Editing a minibinder for a Parvarchaeum enzyme

Target, S-adenosylmethionine decarboxylase proenzyme from Parvarchaeum (possibly a single domain): MKKRFKKSNVFESNLVPVIGKHMFGNLWDIDDSILKNLELLKNVVIEAAKTGNLHIIDIMERQFNQKDSPDLGGVSIIALITESHISLHTWPESRYATVDIYSCGSESNPVMAFDYIVSVLKPVSYKVFSADRSTISEKNDSKVFNNL

Starting binder, 94 residues: RRGRKLSNDEIEREYFEFKEAMAEVEAEHGRPASPEARALMIQIFVLVAFQPPPGEARAAGRELIERFEALSPEDRAIVLALSGEELEEFRRAQ

The predicted pose of the binder on its target:
């Protein structure tokens, strides 16, 4: 019954090992004046990247109006970094924000970058998730789903 | 001056210890630092910990000195208590 399973060929293909870490989270009950301040939030993303030793290549930002109002609303910021990204999205009307920090690299620290964002935005509560994105071979990972 | 280069795990551990030290200095001064001063102290730690190449380090150090000079006297006192030696090293490197 052996299917002649070859182990993943990661090391046979001479691929450089990837140390990927994804930190993401939900931030609740943030001062809405912070969440609609585009320039402040852009600076928060830039400083968070520095804190995590993440090198920004390019950054895009957009600010929207509140629903059914000319008042300034939420902000979306996406920073392309050398080996992945940082994103920050805010909903001032809900006092809510989401953060994504994905980085591949042994010298980057997404945990410190995430912590910096939390320290500045000061949510009353938050939930953080982390995922290991370093497993190139499916055989070395758990909870694999197959696509037909 | 550059010390021994720390591993990423060591830097992360020292970062959280640094945040505790920052809170202790704030308590000793009877007030929290402003958001700008806290960000500055963190960026001083980061520059020392990650040790970028000398040209980048000099430019980053100069920017941090300028941010320090723009702080209120009360915030400057807190920053000096925690990060004063590092600021002096940045000045000497200019």
């Amino acid at each position: 019954m052996k299917k002649r399973f070859k182990k993943s060929n990661v090391f046979e293909s001479n691929l450089v090992p990837v140390i990927g870490k994804h930190m993401f989270g939900n931030l609740w009950d943030i001062d809405d004046s912070i969440l609609k301040n585009l320039e402040l939030l852009k600076n928060v993303v830039i400083e968070a990247a520095k804190t995590g030793n993440l090198h920004i290549i390019d950054i895009m930002e957009r600010q929207f109006n509140q629903k059914d109002s000319p008042d300034l609303g939420g902000v979306s910021i996406i920073a392309l970094i050398t080996e992945s990204h940082i994103s920050l999205h805010t909903w001032p009307e809900s006092r809510y924000a989401t953060v994504d920090i994905y980085s591949c690299g042994s010298e980057s620290n997404p945990v410190m970058a995430f912590d910096y964002i939390v320290s500045v935005l000061k949510p009353v509560s938050y939930k953080v998730f982390s995922a290991d994105r370093s497993t190139i071979s499916e055989k070395n990972d758990s909870k694999v789903f197959n696509n037909l | 001056r550059r010390g021994r280069k720390l591993s990423n795990d060591e830097i992360e551990r020292e970062y959280f210890e640094f945040k505790e030290a920052m809170a202790e200095v704030e308590a000793e001064h009877g007030r929290p630092a402003s958001p700008e001063a806290r960000a500055l102290m963190i960026q001083i730690f980061v520059l020392v910990a990650f040790q970028p190449p000398p040209g980048e380090a000099r430019a980053a150090g100069r920017e941090l000195i300028e941010r320090f000079e723009a702080l209120s006297p009360e915030d400057r006192a807190i920053v000096l208590a925690l990060s004063g030696e590092e600021l002096e090293e940045f000045r000497r490197a200019q």

The site is a largely helical face of the target. The binder's first helix lies against target N109, V111, M112 and D115, its second against E47, T51 and Y116, and its third reaches E47. Every structure and outcome here is computed, with no binding measurements behind it.

Problem: What do H29F and R38Q do to the starting binder?

Solution: The variant is predicted to bind more tightly and becomes the running best. In helix 2, R38 sits near the similarly positive target K122, whereas neutral Q38 hydrogen bonds to it. Position 29, in helix 1, has no lasting target contact either way, and binder K5 loses its salt bridge to target E107. Neither edit can be credited alone.

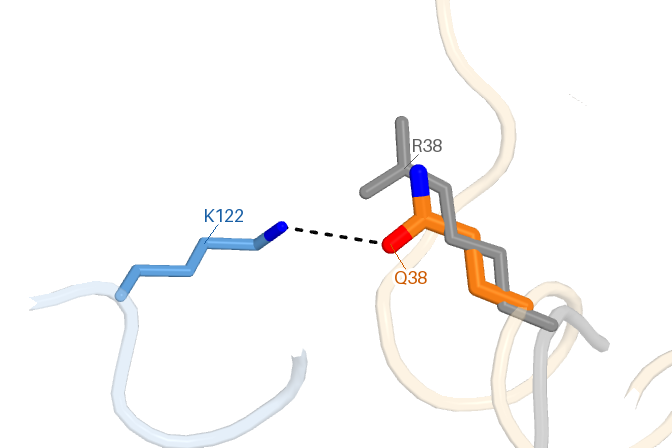
R38Q beside target K122, with the old side chain gray, the new one orange and target residues blue. Dashes in these pictures mark polar contacts in a single prediction; the description keeps to bonds found in a majority of the models.

Problem: How does E12Q, in helix 1, fare?

Solution: It comes out far behind in the prediction and is dropped. E12 hydrogen bonds to target N109 and rests against N109, V111 and M112. With glutamine the binder shifts, and Q12 bonds to the backbone of target V128 instead. The two side chains are similar in size, so the carboxylate, a strong hydrogen bond acceptor, probably helps fix the binder's position.

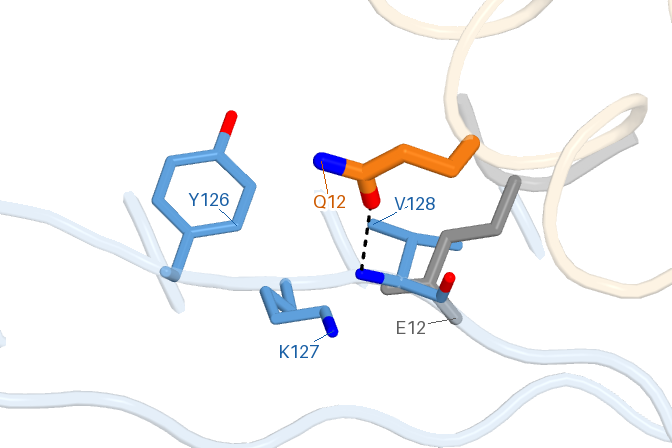
E12Q near target Y126, K127 and V128, with the old binder laid onto the new pose.

Problem: What follows from R67W, in helix 3?

Solution: This variant is much less likely to bind, by the model, and is set aside. R67 forms a salt bridge with target E47, while uncharged tryptophan finds no stable partner. Binder Y15 also leaves target T51. The lost charge pair is the likely cost.

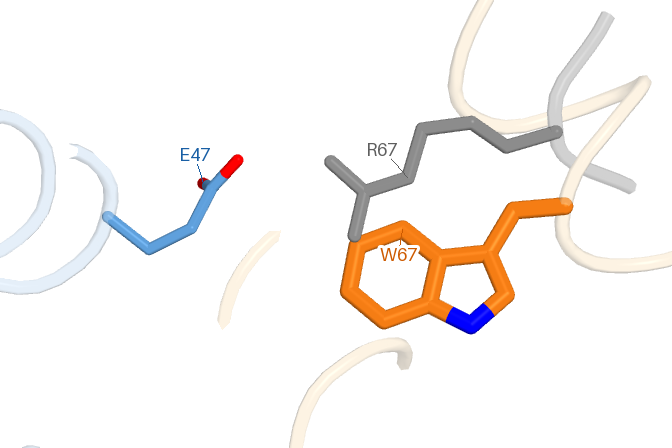
R67W with target E47.

Problem: What happens with I11Y and Y15F, both in helix 1?

Solution: The pair is predicted to be severely damaging and is not kept. I11 touches target M112, and Y15 lies against T51, M112 and D115, hydrogen bonding to the last. The variant cannot be placed reliably. Crowding at 11 or the missing hydroxyl at 15 could be responsible.

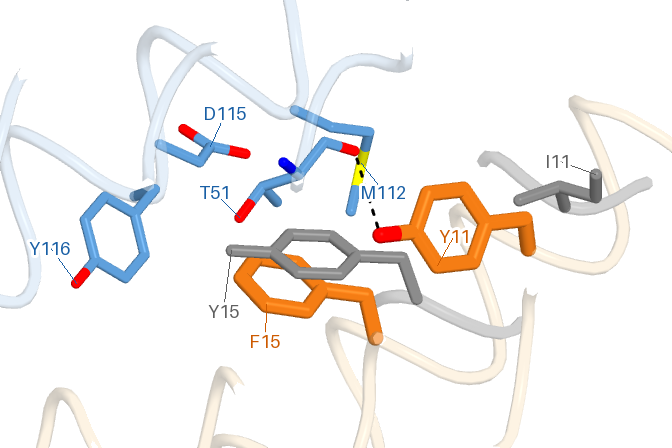
I11Y and Y15F with target T51, M112, D115 and Y116.

Problem: What does P35M, in helix 2, do?

Solution: The variant is expected to be a stronger binder and is the new running best. Proline makes no sustained contact, but methionine reaches target I34, L40 and V120. Its long, flexible side chain plausibly helps by covering this hydrophobic patch. The backbone of binder A33 also gains a hydrogen bond to target K122, while Y15 loses touch with T51.

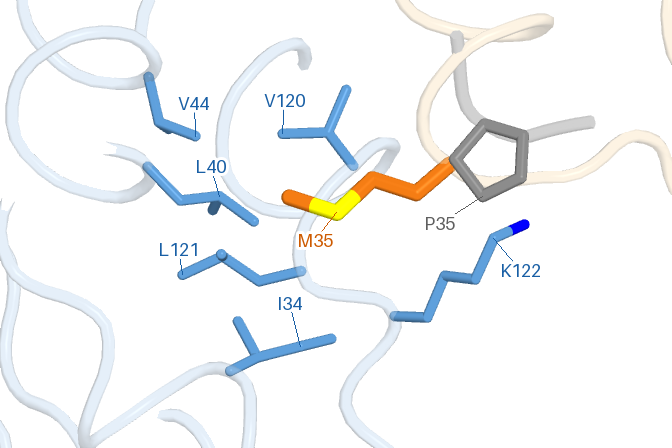
P35M among target I34, L40, V44, V120, L121 and K122.

Problem: How do I11V and Q43K compare with the running best?

Solution: Together they are predicted to bind far more weakly, so neither stays. V11 still touches target M112. In helix 2, Q43 rests on target E47 and hydrogen bonds to T51. K43 instead pairs with E47 and approaches the positive target K50, while binder R67 loses its own bridge to E47. Repulsion and competition may outweigh the new salt bridge, though the smaller valine could contribute.

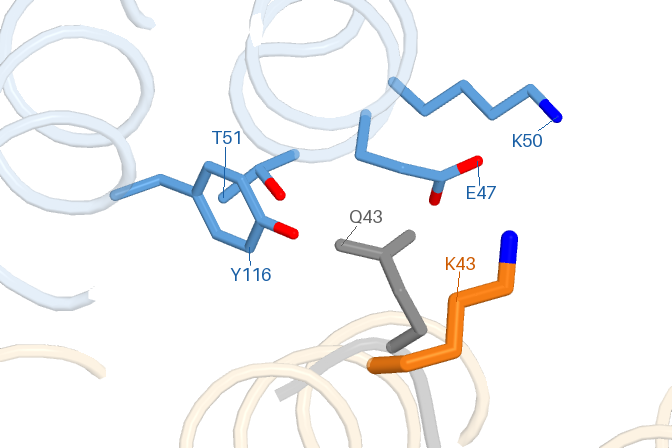
Q43K with target E47, K50, T51 and Y116.

Problem: What about F16M with Q43R?

Solution: The prediction puts this variant far behind, and it is dropped. In helix 1, F16 lies on target V111 and D115, but M16 holds neither. R43 gives up glutamine's contacts and sits near target K50, again setting positive against positive. Binder E12 also comes off target M112. Either edit may be at fault.

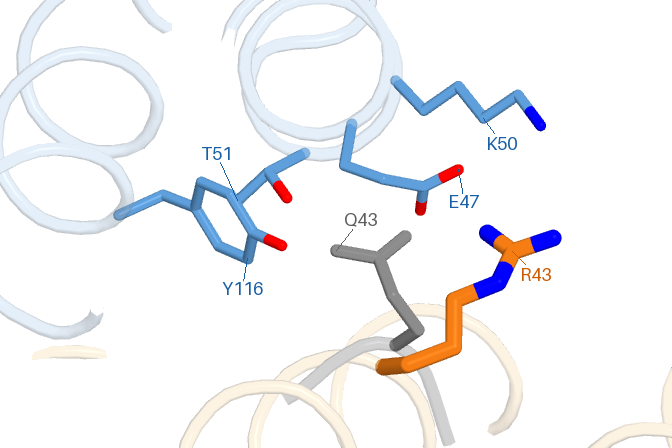
Q43R with target E47, K50, T51 and Y116.

Problem: What happens when Q38R restores the starting residue?

Solution: The edit is predicted to be advantageous and joins the running best. Q38 hydrogen bonds to target K122, whereas R38 lies along that lysine and hydrogen bonds to the backbone of target S119. These contacts apparently outweigh both the like charges and the loss of binder A33's bond to K122. The earlier gain may therefore owe more to H29F, although M35 has since changed the surroundings.

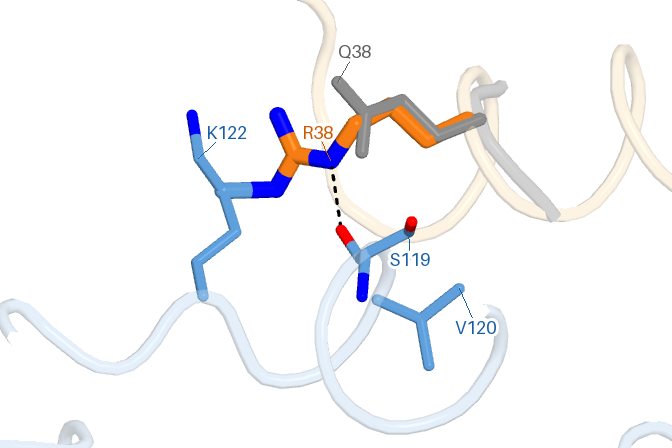
Q38R with target S119, V120 and K122.

Problem: What is the effect of N8M, in helix 1?

Solution: It is predicted to be tolerated, with essentially no change, and the running best keeps N8. Asparagine touches target E107 and hydrogen bonds to the backbone of S108. Methionine lacks that bond but rests against both E107 and N109, seemingly an even trade along this loop.

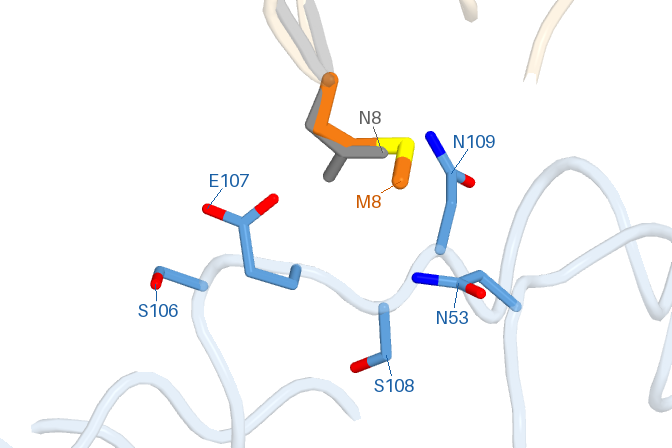
N8M with target N53, S106, E107, S108 and N109.

Problem: How does F16M fare alone?

Solution: It is expected to make a weaker binder and is not adopted. The ring of F16 covers target V111 and D115, while methionine only grazes V111. Binder F50 gains contact with target T51, evidently too little to compensate. A broad, flat side chain seems to fit position 16 better.

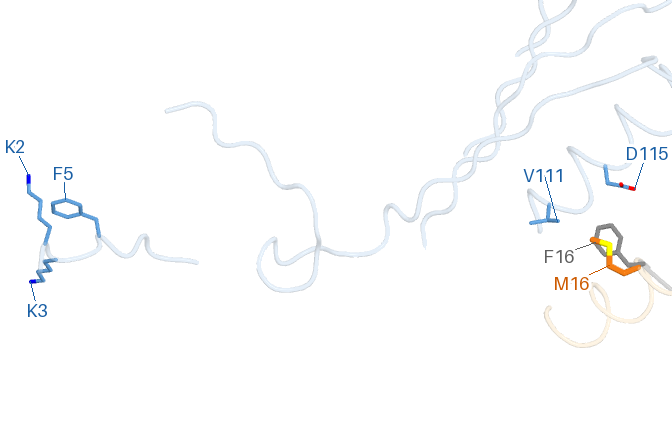
F16M with target K2, K3, F5, V111 and D115.

Problem: What does F45D, in helix 2, do?

Solution: By the model, binding becomes far less likely, so F45 stays. Phenylalanine only brushes target M112, yet with aspartate no dependable pose emerges. So small a contact does not explain this. F45 may support the binder's own fold, or a charge may be costly beside the interface.

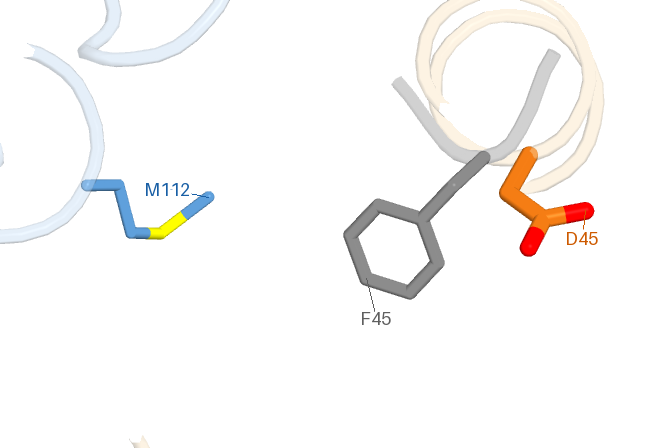
F45D near target M112, with the variant laid onto the earlier design's pose.

Problem: What comes of combining E12Q and R38L?

Solution: The combination is predicted to be highly damaging and is discarded. E12 bonds to target N109 and R38 to the backbone of target S119, but the variant has no trustworthy placement. Leucine's side chain cannot hydrogen bond, yet E12Q alone already carries a large predicted penalty, so the share due to R38L is unknown.

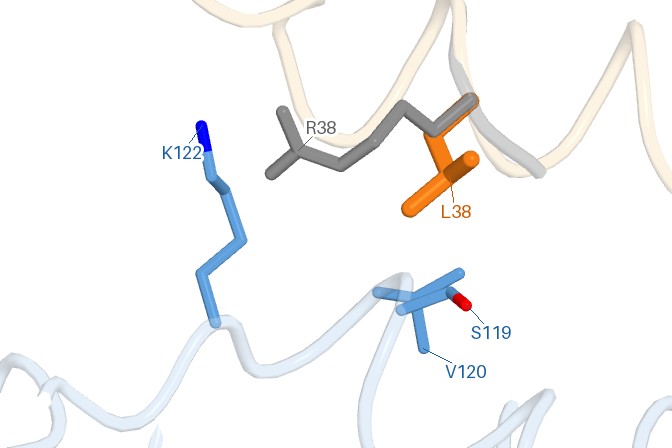
R38L near target S119, V120 and K122, with the variant laid onto the earlier design's pose.

Problem: How do E20Y and F50E perform?

Solution: The variant is predicted to bind more weakly, leaving the running best unchanged. Position 20, in helix 1, stays clear of the target. In helix 2, binder F50 rests on target N53, while glutamate just skims target K50 without forming a salt bridge. Lost packing is a plausible cause, though E20Y may matter indirectly.

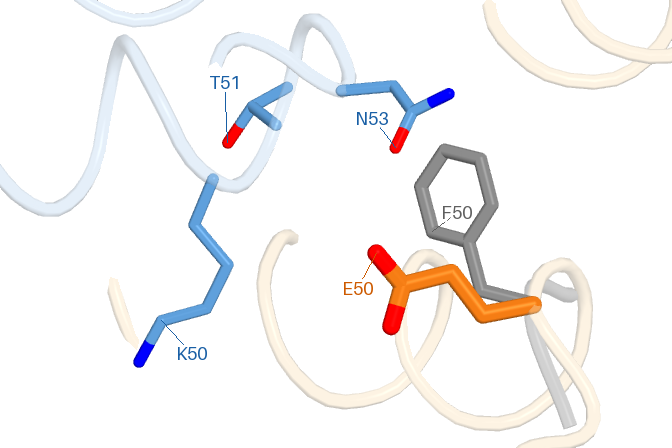
Binder edit F50E with target K50, T51 and N53.

Problem: What results from E20W and R67K?

Solution: They come out behind in the prediction and are not carried forward. W20 makes no lasting target contact. K67 keeps the charge but loses the bridge to target E47, perhaps for want of arginine's reach. Binder Q43 also lets go of target E47 and T51, while binder A33 and F50 gain contacts with K122 and T51, respectively. The separate effects of the edits are unresolved.

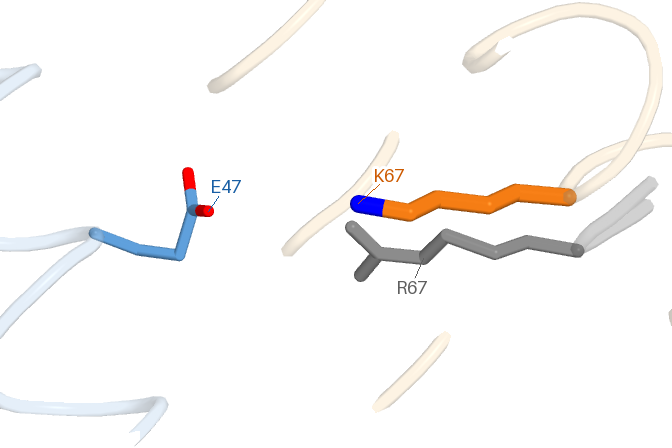
R67K with target E47.

Problem: What do R38E and R67L do together?

Solution: A much weaker binder is expected, and both are rejected. E38 forms a salt bridge with target K122 but lacks arginine's bond to S119. L67 cannot pair with target E47, and binder F50 gains contact with target M112. The losses seem to outweigh the gains, but the cost cannot be assigned to one edit.

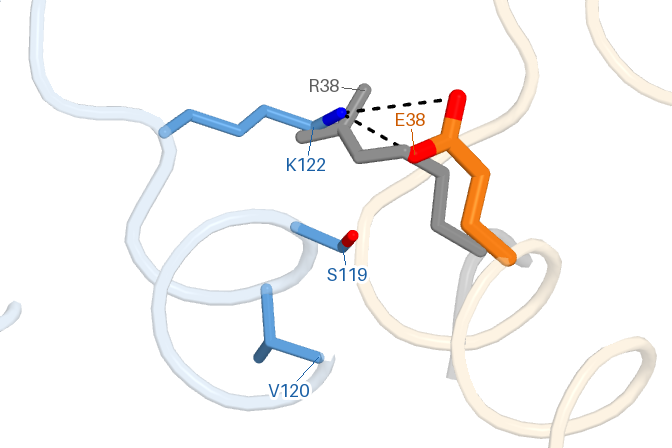
R38E with target S119, V120 and K122.

The best design overall carries H29F and P35M, with arginine restored at 38. It is predicted to bind far more tightly than the start, through a confidently modelled interface.

Final binder: RRGRKLSNDEIEREYFEFKEAMAEVEAEFGRPASMEARALMIQIFVLVAFQPPPGEARAAGRELIERFEALSPEDRAIVLALSGEELEEFRRAQ

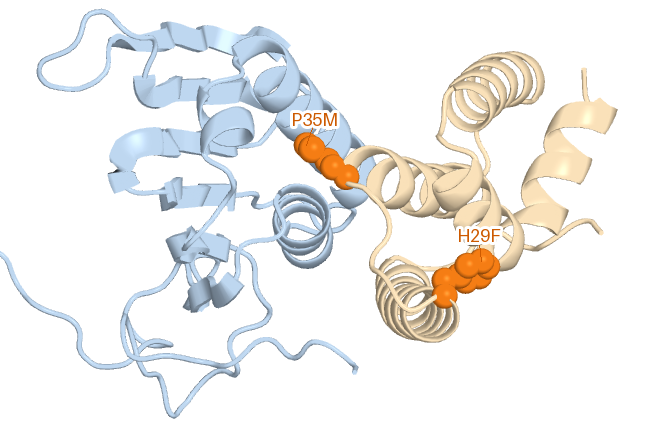
The final complex, with the target pale blue, the binder pale orange and side chains that differ from the start as orange spheres.

What does this target want from a binder? In helix 1, the predictions favor glutamate at 12 for target N109 and an aromatic ring at 16 for V111 and D115. I11 and Y15, changed only in paired edits, cover target M112, and K19, never varied, pairs with D115. Position 8 accepts asparagine or methionine, and F29 is retained without a demonstrated role.

In helices 2 and 3, they favor hydrophobic methionine at 35 for target L40 and V120, arginine at 38 for the S119 backbone, phenylalanine at 45 and arginine at 67 for E47. Less directly, they support neutral Q43 for target T51 and aromatic F50 for N53. Binder A39, I42 and V46 supply untested packing against target Y116 and T51.

The predictions argue against glutamine at 12, aspartate at 45, replacing R67 and, more tentatively, a positive charge at 43 near target K50. Charge pairing alone is a poor guide here, since both variants with a new salt bridge give up other contacts and are predicted to bind far more weakly.